# Reading a minibinder's interface with diamine N-acetyltransferase

The target is a diamine N-acetyltransferase from Betaproteobacteria. Its binding site spans a helical surface bearing aromatic side chains and a neighbouring sheet bordered by acidic loops.

Target sequence: MPITLRPITRQNFDAVTDLELLDHQRAWVASNSYSIAQASFYPNMRARAIYAGDELVGFVMDVALEEFGDPGEYGIWRLMVDRRHQGKGYGRAALDIVLDELRARPDARKIWISYKPDNRQAQALYASLGFVETGFDEEDGETQAVLTLPAA

The binder has 69 residues and three helices.

Starting sequence: LRKRRREGESAFRLPRRALREQQEAFFGDDEDFRVLKDLLRRFYDGEISPEEMEEAVDVNAEYFLRRRQ

In silico complex, binder last:
């Protein structure tokens, strides 16, 4: 199924907030309702719904870090795929779209992600996309990784 | 760019850390999700502004965190 990223709207926000993770994954990722609320007052956060064809399957949010003092840097802030749709490559396909968009920006130099160390699914996914682990953040308890983009 | 990567500091971590603490206020309870969904409905209906949403999220996060302690 073709993957598209669509804005959160009055028509779809309720369905996006109803997407569910597996029970053990719930501690790894913020709720979609909270993430959408953040994006409503942080204009540098871009919240989008993931569709496979016309079926809502997930949520992704990326953040431009220039407003936090890091020009040319971006973060993949949230990514989830509903429990009924996991294991089908949808998370990877959504990330491919976001990365292609960010690579097309002339200022983009680094894309950041973090994940819990025991989240092996996230670790494997980001490694397959070229992210390189840079360290462990003891305060958040998360591994950090970066994708470094070539200079323009 | 080196300045952003000195020990103990990361641009990616700073905003995520602050927001992560607020976000934990909204885990685990159907009432908490109901509050957020109502705020979202009101926002998308044009009843509250981004600034009003920010304030509402802050107030409710603090209330739910205190209630769970």
């Amino acid at each position: 199924m073709p993957i598209t990223l669509r804005p959160i709207t009055r028509q779809n926000f309720d369905a996006v907030t109803d997407l569910e993770l597996l029970d053990h994954q719930r501690a790894w990722v913020a709720s979609n309702s909270y993430s959408i609320a953040q994006a409503s007052f942080y204009p540098n956060m871009r919240a989008r719904a993931i569709y496979a064809g016309d079926e809502l399957v997930g949520f992704v949010m990326d953040v431009a870090l220039e407003e936090f003092g890091d020009p040319g840097e971006y973060g993949i802030w949230r990514l989830m795929v509903d429990r009924r749709h996991q294991g089908k490559g949808y998370g990877r396909a959504a990330l491919d779209i976001v990365l292609d968009e960010l690579r097309a920006r002339p200022d983009a130099r680094k894309i950041w992600i973090s994940y819990k160390p025991d989240n092996r699914q996230a670790q494997a996914l980001y490694a397959s996309l070229g992210f390189v682990e840079t360290g462990f953040d003891e305060e958040d308890g998360e591994t950090q990784a970066v994708l470094t983009l070539p200079a323009a | 760019l080196r300045k952003r990567r000195r020990e103990g500091e990361s641009a990616f971590r700073l905003p995520r850390r602050a927001l992560r603490e607020q976000q934990e206020a909204f885990f685990g309870d159907d009432e908490d999700f109901r509050v957020l969904k109502d705020l979202l409905r009101r926002f998308y209906d044009g009843e509250i502004s981004p600034e009003e949403m920010e304030e509402a999220v802050d107030v409710n996060a603090e209330y739910f965190l205190r209630r769970r302690q």

Every structure here is predicted, and each verdict on binding is computed from those models rather than measured. Each variant is built on, and compared with, the best design so far, called the incumbent. Mutations always refer to the binder.

## Around the target's Phe41

Problem: Pro50 and Glu54, in the binder's third helix, both rest against the target's Phe41. What follows from P50M with E54I?

Solution: Predicted affinity is far lower, and the starting design stays. The variant cannot be placed reliably on the target, so its contacts are unknown. Hydrophobic side chains often suit an aromatic neighbour, but these may fit poorly or disturb the start of the helix.

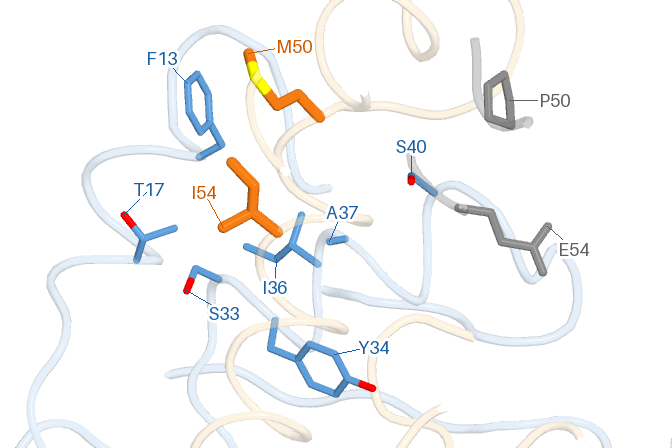
P50M and E54I are overlaid on the incumbent's pose with target Phe13, Tyr34, Ala37 and Ser40, old side chains in gray, new ones in orange and target residues in blue. In every panel, a dashed line is a polar contact in that particular model; some don't hold up in repeat predictions, and the text doesn't count them.

Problem: The binder's Phe26, in the first helix, contacts target Tyr34, while its Met53, in the third, contacts target Phe41. How does F26V with M53F fare?

Solution: The modelled interaction gets much weaker, and neither mutation is kept. No dependable binding arrangement emerges. Valine may be too short to reach Tyr34, or a rigid ring may crowd the space that flexible methionine filled.

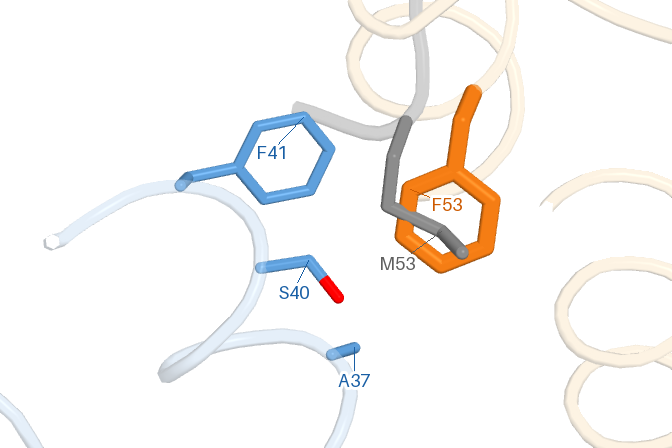
M53F is shown with target Ala37, Ser40 and Phe41.

Problem: K37R and E54D both preserve charge. The binder's Lys37, in the second helix, forms a salt bridge with target Asp18, and its Glu54 lies against target Phe41. What happens?

Solution: The pair is predicted to destabilize the complex severely, so the incumbent stands. The model leaves the binder's position uncertain. Side-chain length and shape probably matter at one or both sites, since arginine is bulkier than lysine and aspartate is shorter than glutamate.

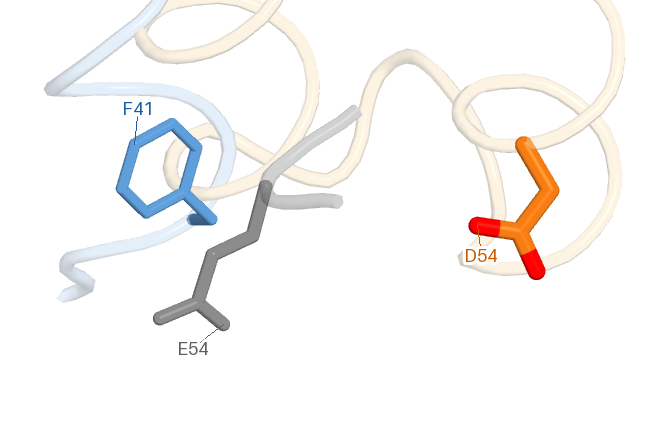
E54D is overlaid on the incumbent's pose beside target Phe41.

## The first helix and the target's sheet

Problem: The binder's Phe12 sits in a pocket formed by target Leu65, Gly75, Trp77, Trp112, Ile113 and Ser114. What does F12T do?

Solution: Predicted affinity is about the same, and Phe12 is retained. Thr12 only grazes target Glu67, and the binder shifts. Its Arg13 loses a salt bridge to target Asp137, but its Arg16 escapes the like charge of target Arg78, and its Lys37 gains contact with target Thr17. These adjustments may offset the vacated pocket.

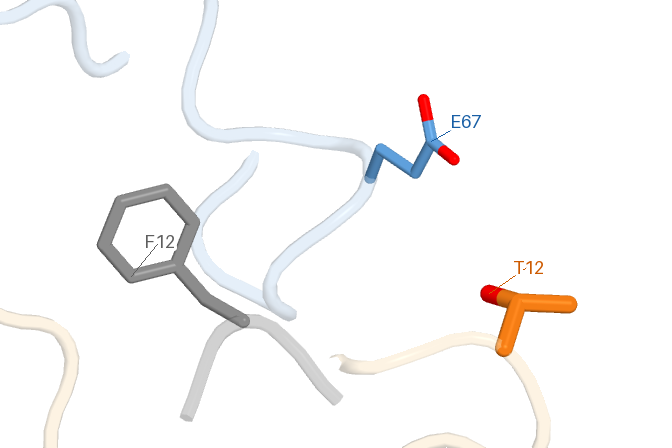
F12T is shown near target Glu67, with the old binder overlaid on the new pose.

Problem: The binder's Arg17 forms a salt bridge with target Glu139. Its Gln23 touches target Ala30 and Tyr34 and hydrogen-bonds to target Arg78. How does R17Y with Q23L compare?

Solution: This variant is expected to reduce affinity sharply and is set aside. Its placement is unreliable, but leucine cannot make glutamine's side-chain hydrogen bond, and tyrosine lacks arginine's charge. Either loss could contribute.

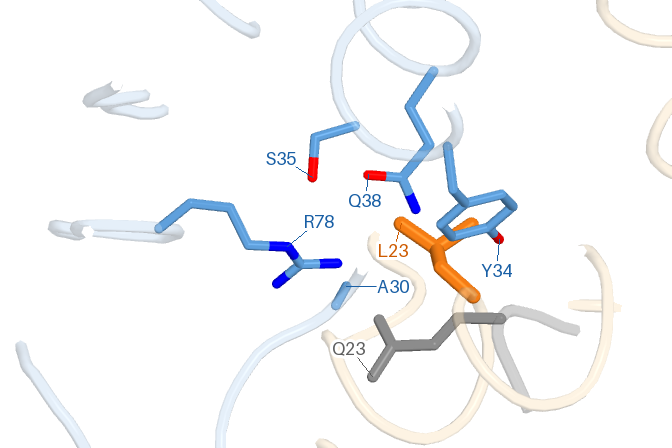
Q23L is overlaid on the incumbent's pose among target Ala30, Tyr34, Gln38 and Arg78.

Problem: The binder's Arg20 lies near the positive charge of target Lys116, and its Arg41, in the second helix, just brushes target Phe13. What comes of R20E with R41M?

Solution: Predicted affinity is lower, so both arginines stay. The model settles on no trustworthy arrangement. Reversing the charge could ease repulsion from Lys116, but it may also bring an acid too near the target's acidic loop around Glu139. Neither mutation is tested alone.

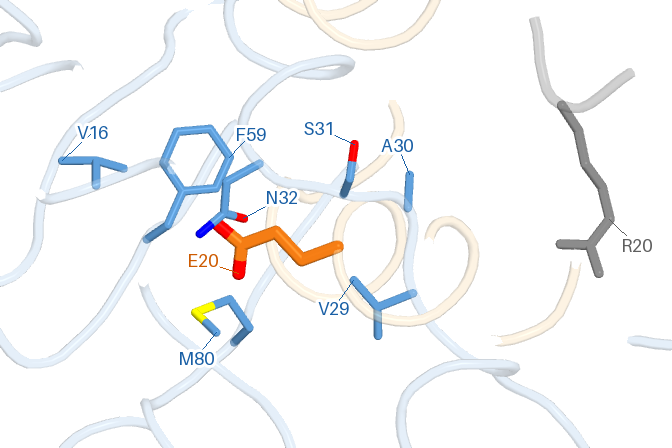
R20E is overlaid on the incumbent's pose, with target Val29, Ala30, Ser31 and Asn32 among the residues drawn.

## The second helix and the target's helical surface

Problem: The binder's Phe33 makes only glancing contact with target Ser31 and Ser33. What is the effect of F33E?

Solution: The modelled interaction gets stronger, and this variant becomes the incumbent. Glu33 hydrogen-bonds to target Ser33. Elsewhere, binder Arg20 gains a hydrogen bond to the backbone of target Glu139, and binder Lys37 reaches target Thr17. A carboxylate probably suits this polar patch better than a little-used ring.

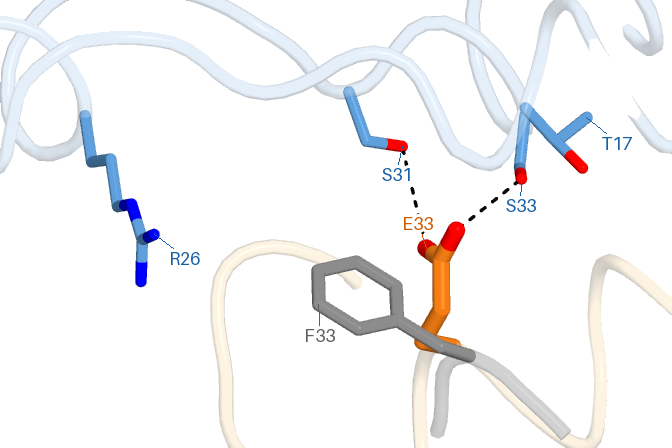
F33E is shown with target Thr17, Arg26, Ser31 and Ser33.

Problem: The binder's Arg41 still scarcely reaches target Phe13. How does R41V perform?

Solution: Predicted affinity hardly moves, and the mutation is not adopted. Val41 does settle against Phe13, while a backbone hydrogen bond between binder Leu19 and target Tyr34 disappears. The gain and loss may cancel.

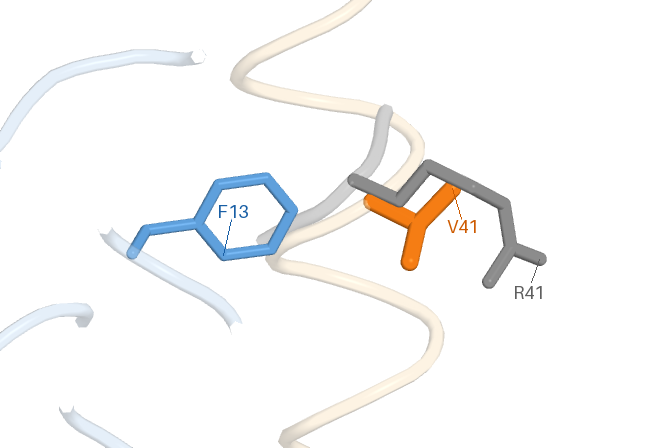
R41V is shown beside target Phe13.

## Around the target's Trp77

Problem: The binder's Phe12 occupies the pocket lined by target Trp77 and Trp112, while its Lys37 touches target Thr17 and pairs with Asp18. What does F12V with K37Y bring?

Solution: The variant is predicted to destabilize the complex greatly and is dropped. Its contacts cannot be read with confidence. Since threonine is tolerated at position 12, suspicion falls on losing the Lys37 salt bridge, though valine need not behave like threonine.

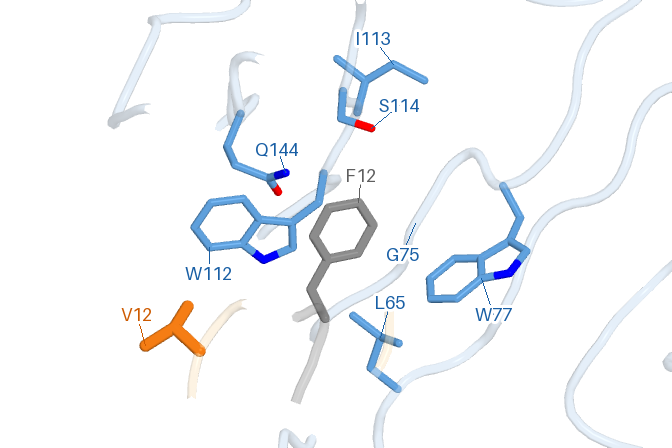
F12V is overlaid on the incumbent's pose among target Leu65, Trp77, Trp112 and Ser114.

Problem: Pro15, within the binder's first helix, lies against target Phe68 and Trp77. What does P15L change?

Solution: Predicted affinity is far higher, and Leu15 joins Glu33 in the incumbent. Leucine keeps both aromatic partners and also reaches target Met45. Binder Leu1 now touches Phe68 and binder Arg6 pairs with target Glu139, although binder Arg16 loses a salt bridge to target Asp140. Leucine probably fills this hydrophobic patch more fully, and it may steady the helix by supplying the backbone amide hydrogen that proline lacks.

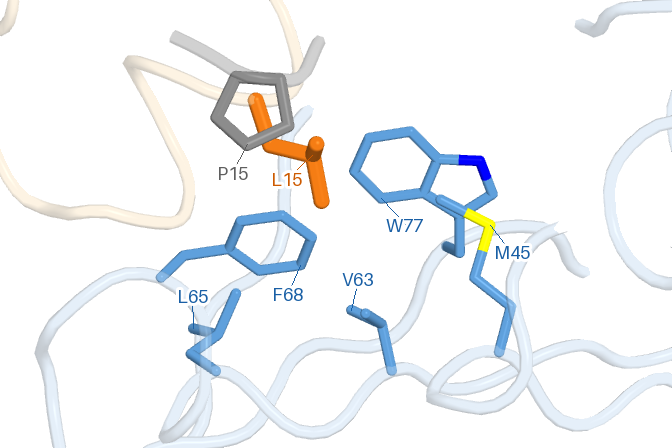
P15L is shown with target Met45, Val63, Leu65, Phe68 and Trp77.

## The target's Tyr34 and the flanking loops

Problem: Phe27, in the loop after the binder's first helix, contacts target Ala27, Val29 and Ala30. How does F27H turn out?

Solution: The modelled interaction is essentially unchanged, and Phe27 stays. His27 makes no lasting contact with the target, which suggests that the phenyl ring's contacts contribute little.

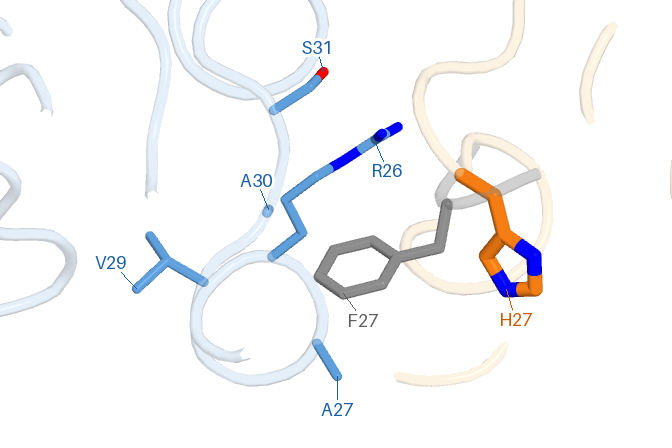
F27H is shown near target Arg26, Ala27, Val29 and Ala30.

Problem: Asp45, at the end of the binder's second helix, forms a salt bridge with target Arg10. What results from lengthening it with D45E?

Solution: The mutation is expected to leave affinity about level and is not carried forward. Glu45 only skims Arg10. This salt bridge may be worth little, as is common where water competes for both charges.

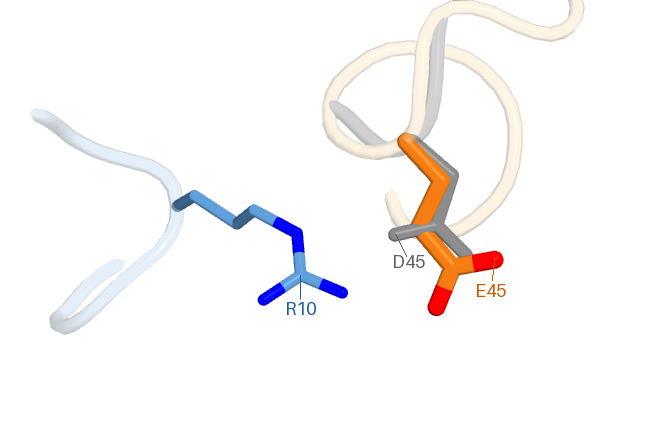
D45E is shown beside target Arg10.

Problem: Gln22, in the binder's first helix, lies against target Tyr34 and hydrogen-bonds to it. What does Q22A do?

Solution: The modelled interaction gets far weaker, so Gln22 remains. Ala22 hardly reaches Tyr34. Because this mutation stands alone, the loss belongs to position 22, most likely because a methyl group replaces neither the hydrogen bond nor the close fit.

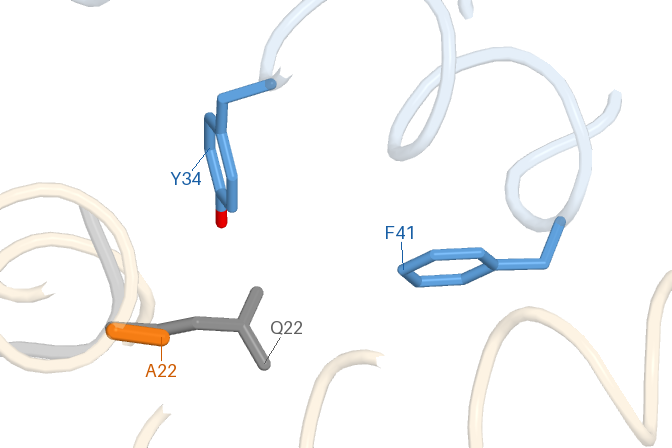
Q22A is shown with target Tyr34 and Phe41.

## The start of the first helix

Problem: The binder's Phe12 now contacts target Val63, Leu65, Gly75, Trp77, Trp112 and Ile113. What happens when F12Y adds a hydroxyl?

Solution: Predicted affinity stays much the same, as does the incumbent. Tyr12 keeps most of the pocket contacts and hydrogen-bonds to the backbone of target Ile76 and Ser114. Those bonds may only repay the cost of stripping water from the hydroxyl.

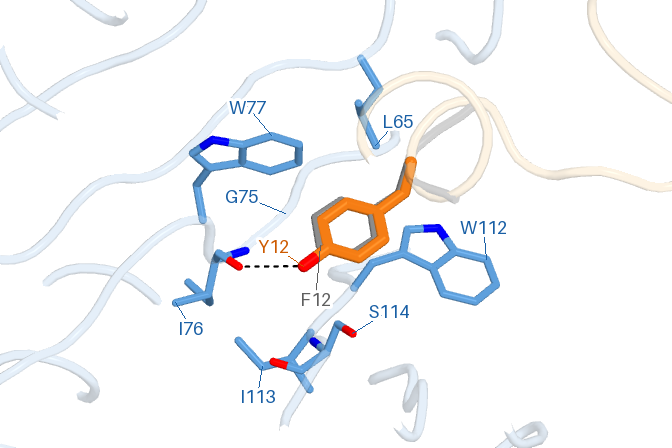
F12Y is shown among target Leu65, Ile76, Trp77, Trp112 and Ser114.

Problem: Neither Leu14, in the binder's first helix, nor Asp32, in its second, has a persistent target contact. How does L14Y with D32A fare?

Solution: The pair is expected to enhance affinity, and both mutations enter the incumbent. Tyr14 lightly brushes target Phe68, and Ala32 still has no steady partner. Binder Arg5 gains a hydrogen bond to the backbone of Phe68. Binder Arg16 gains contact with target Ser114 and a salt bridge to Asp140, while losing a hydrogen bond to the backbone of Trp77. The mutated residues' own contacts do not explain the gain, which may be indirect and cannot be assigned to either.

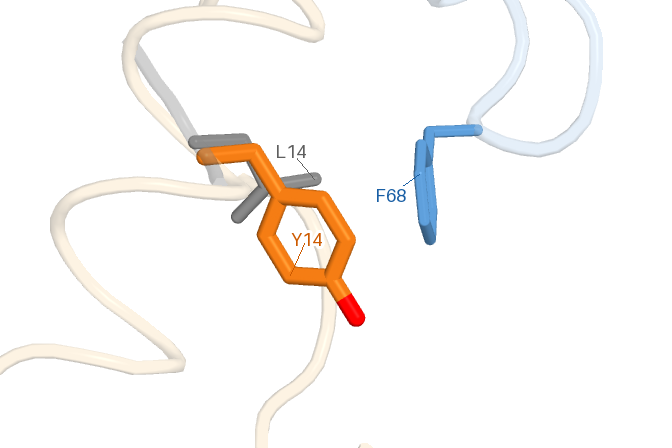
L14Y is shown beside target Phe68.

Problem: The binder's Arg13 touches target Asp137 and Gln144, forming a salt bridge with the former. What is the effect of R13N?

Solution: The complex is predicted to be about as stable as before, and Arg13 is kept. Asn13 touches and hydrogen-bonds to both partners, while binder Arg6 pairs with Asp137 and binder Lys3 with target Glu139. These polar contacts plausibly substitute for the original bridge.

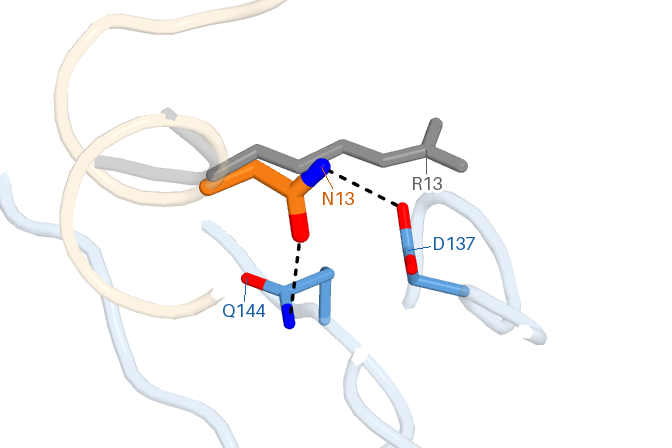
R13N is shown with target Asp137 and Gln144.

## The whole interface

The best design carries L14Y, P15L, D32A and F33E, and its predicted affinity is far higher than that of the start.

Final sequence: LRKRRREGESAFRYLRRALREQQEAFFGDDEAERVLKDLLRRFYDGEISPEEMEEAVDVNAEYFLRRRQ

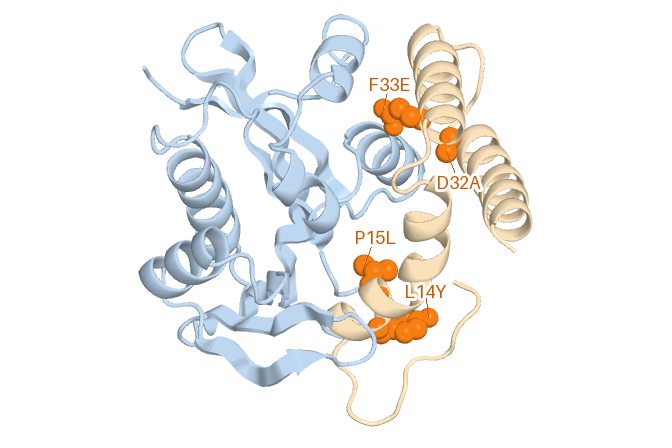
The final complex is shown with the target in pale blue, the binder in pale orange and the side chains that differ from the start as orange spheres.

The predictions favor a binder with leucine at position 15 against target Met45, Phe68 and Trp77, glutamine at 22 bonded to target Tyr34, and glutamate at 33 facing target Ser33. Single mutations support each choice, whereas Tyr14 and Ala32 are favored only as a pair. Binder Arg16 engages the target's acidic residues, and binder Leu36, Leu40, Phe43 and Tyr44 cover its helical surface, though no variant tests them.

The models also favor keeping binder Lys37, Gln23 and Phe26, along with Pro50, Met53 and Glu54 around target Phe41, and the arginines at 17 and 20. That evidence comes from paired mutations and is less certain. Positions 12, 13, 27, 41 and 45 each tolerate at least one replacement without a clear gain. Above all, the predictions argue against trimming Gln22 to alanine, leaving proline at 15, or assuming that a preserved charge or an extra hydrophobic group guarantees a fit.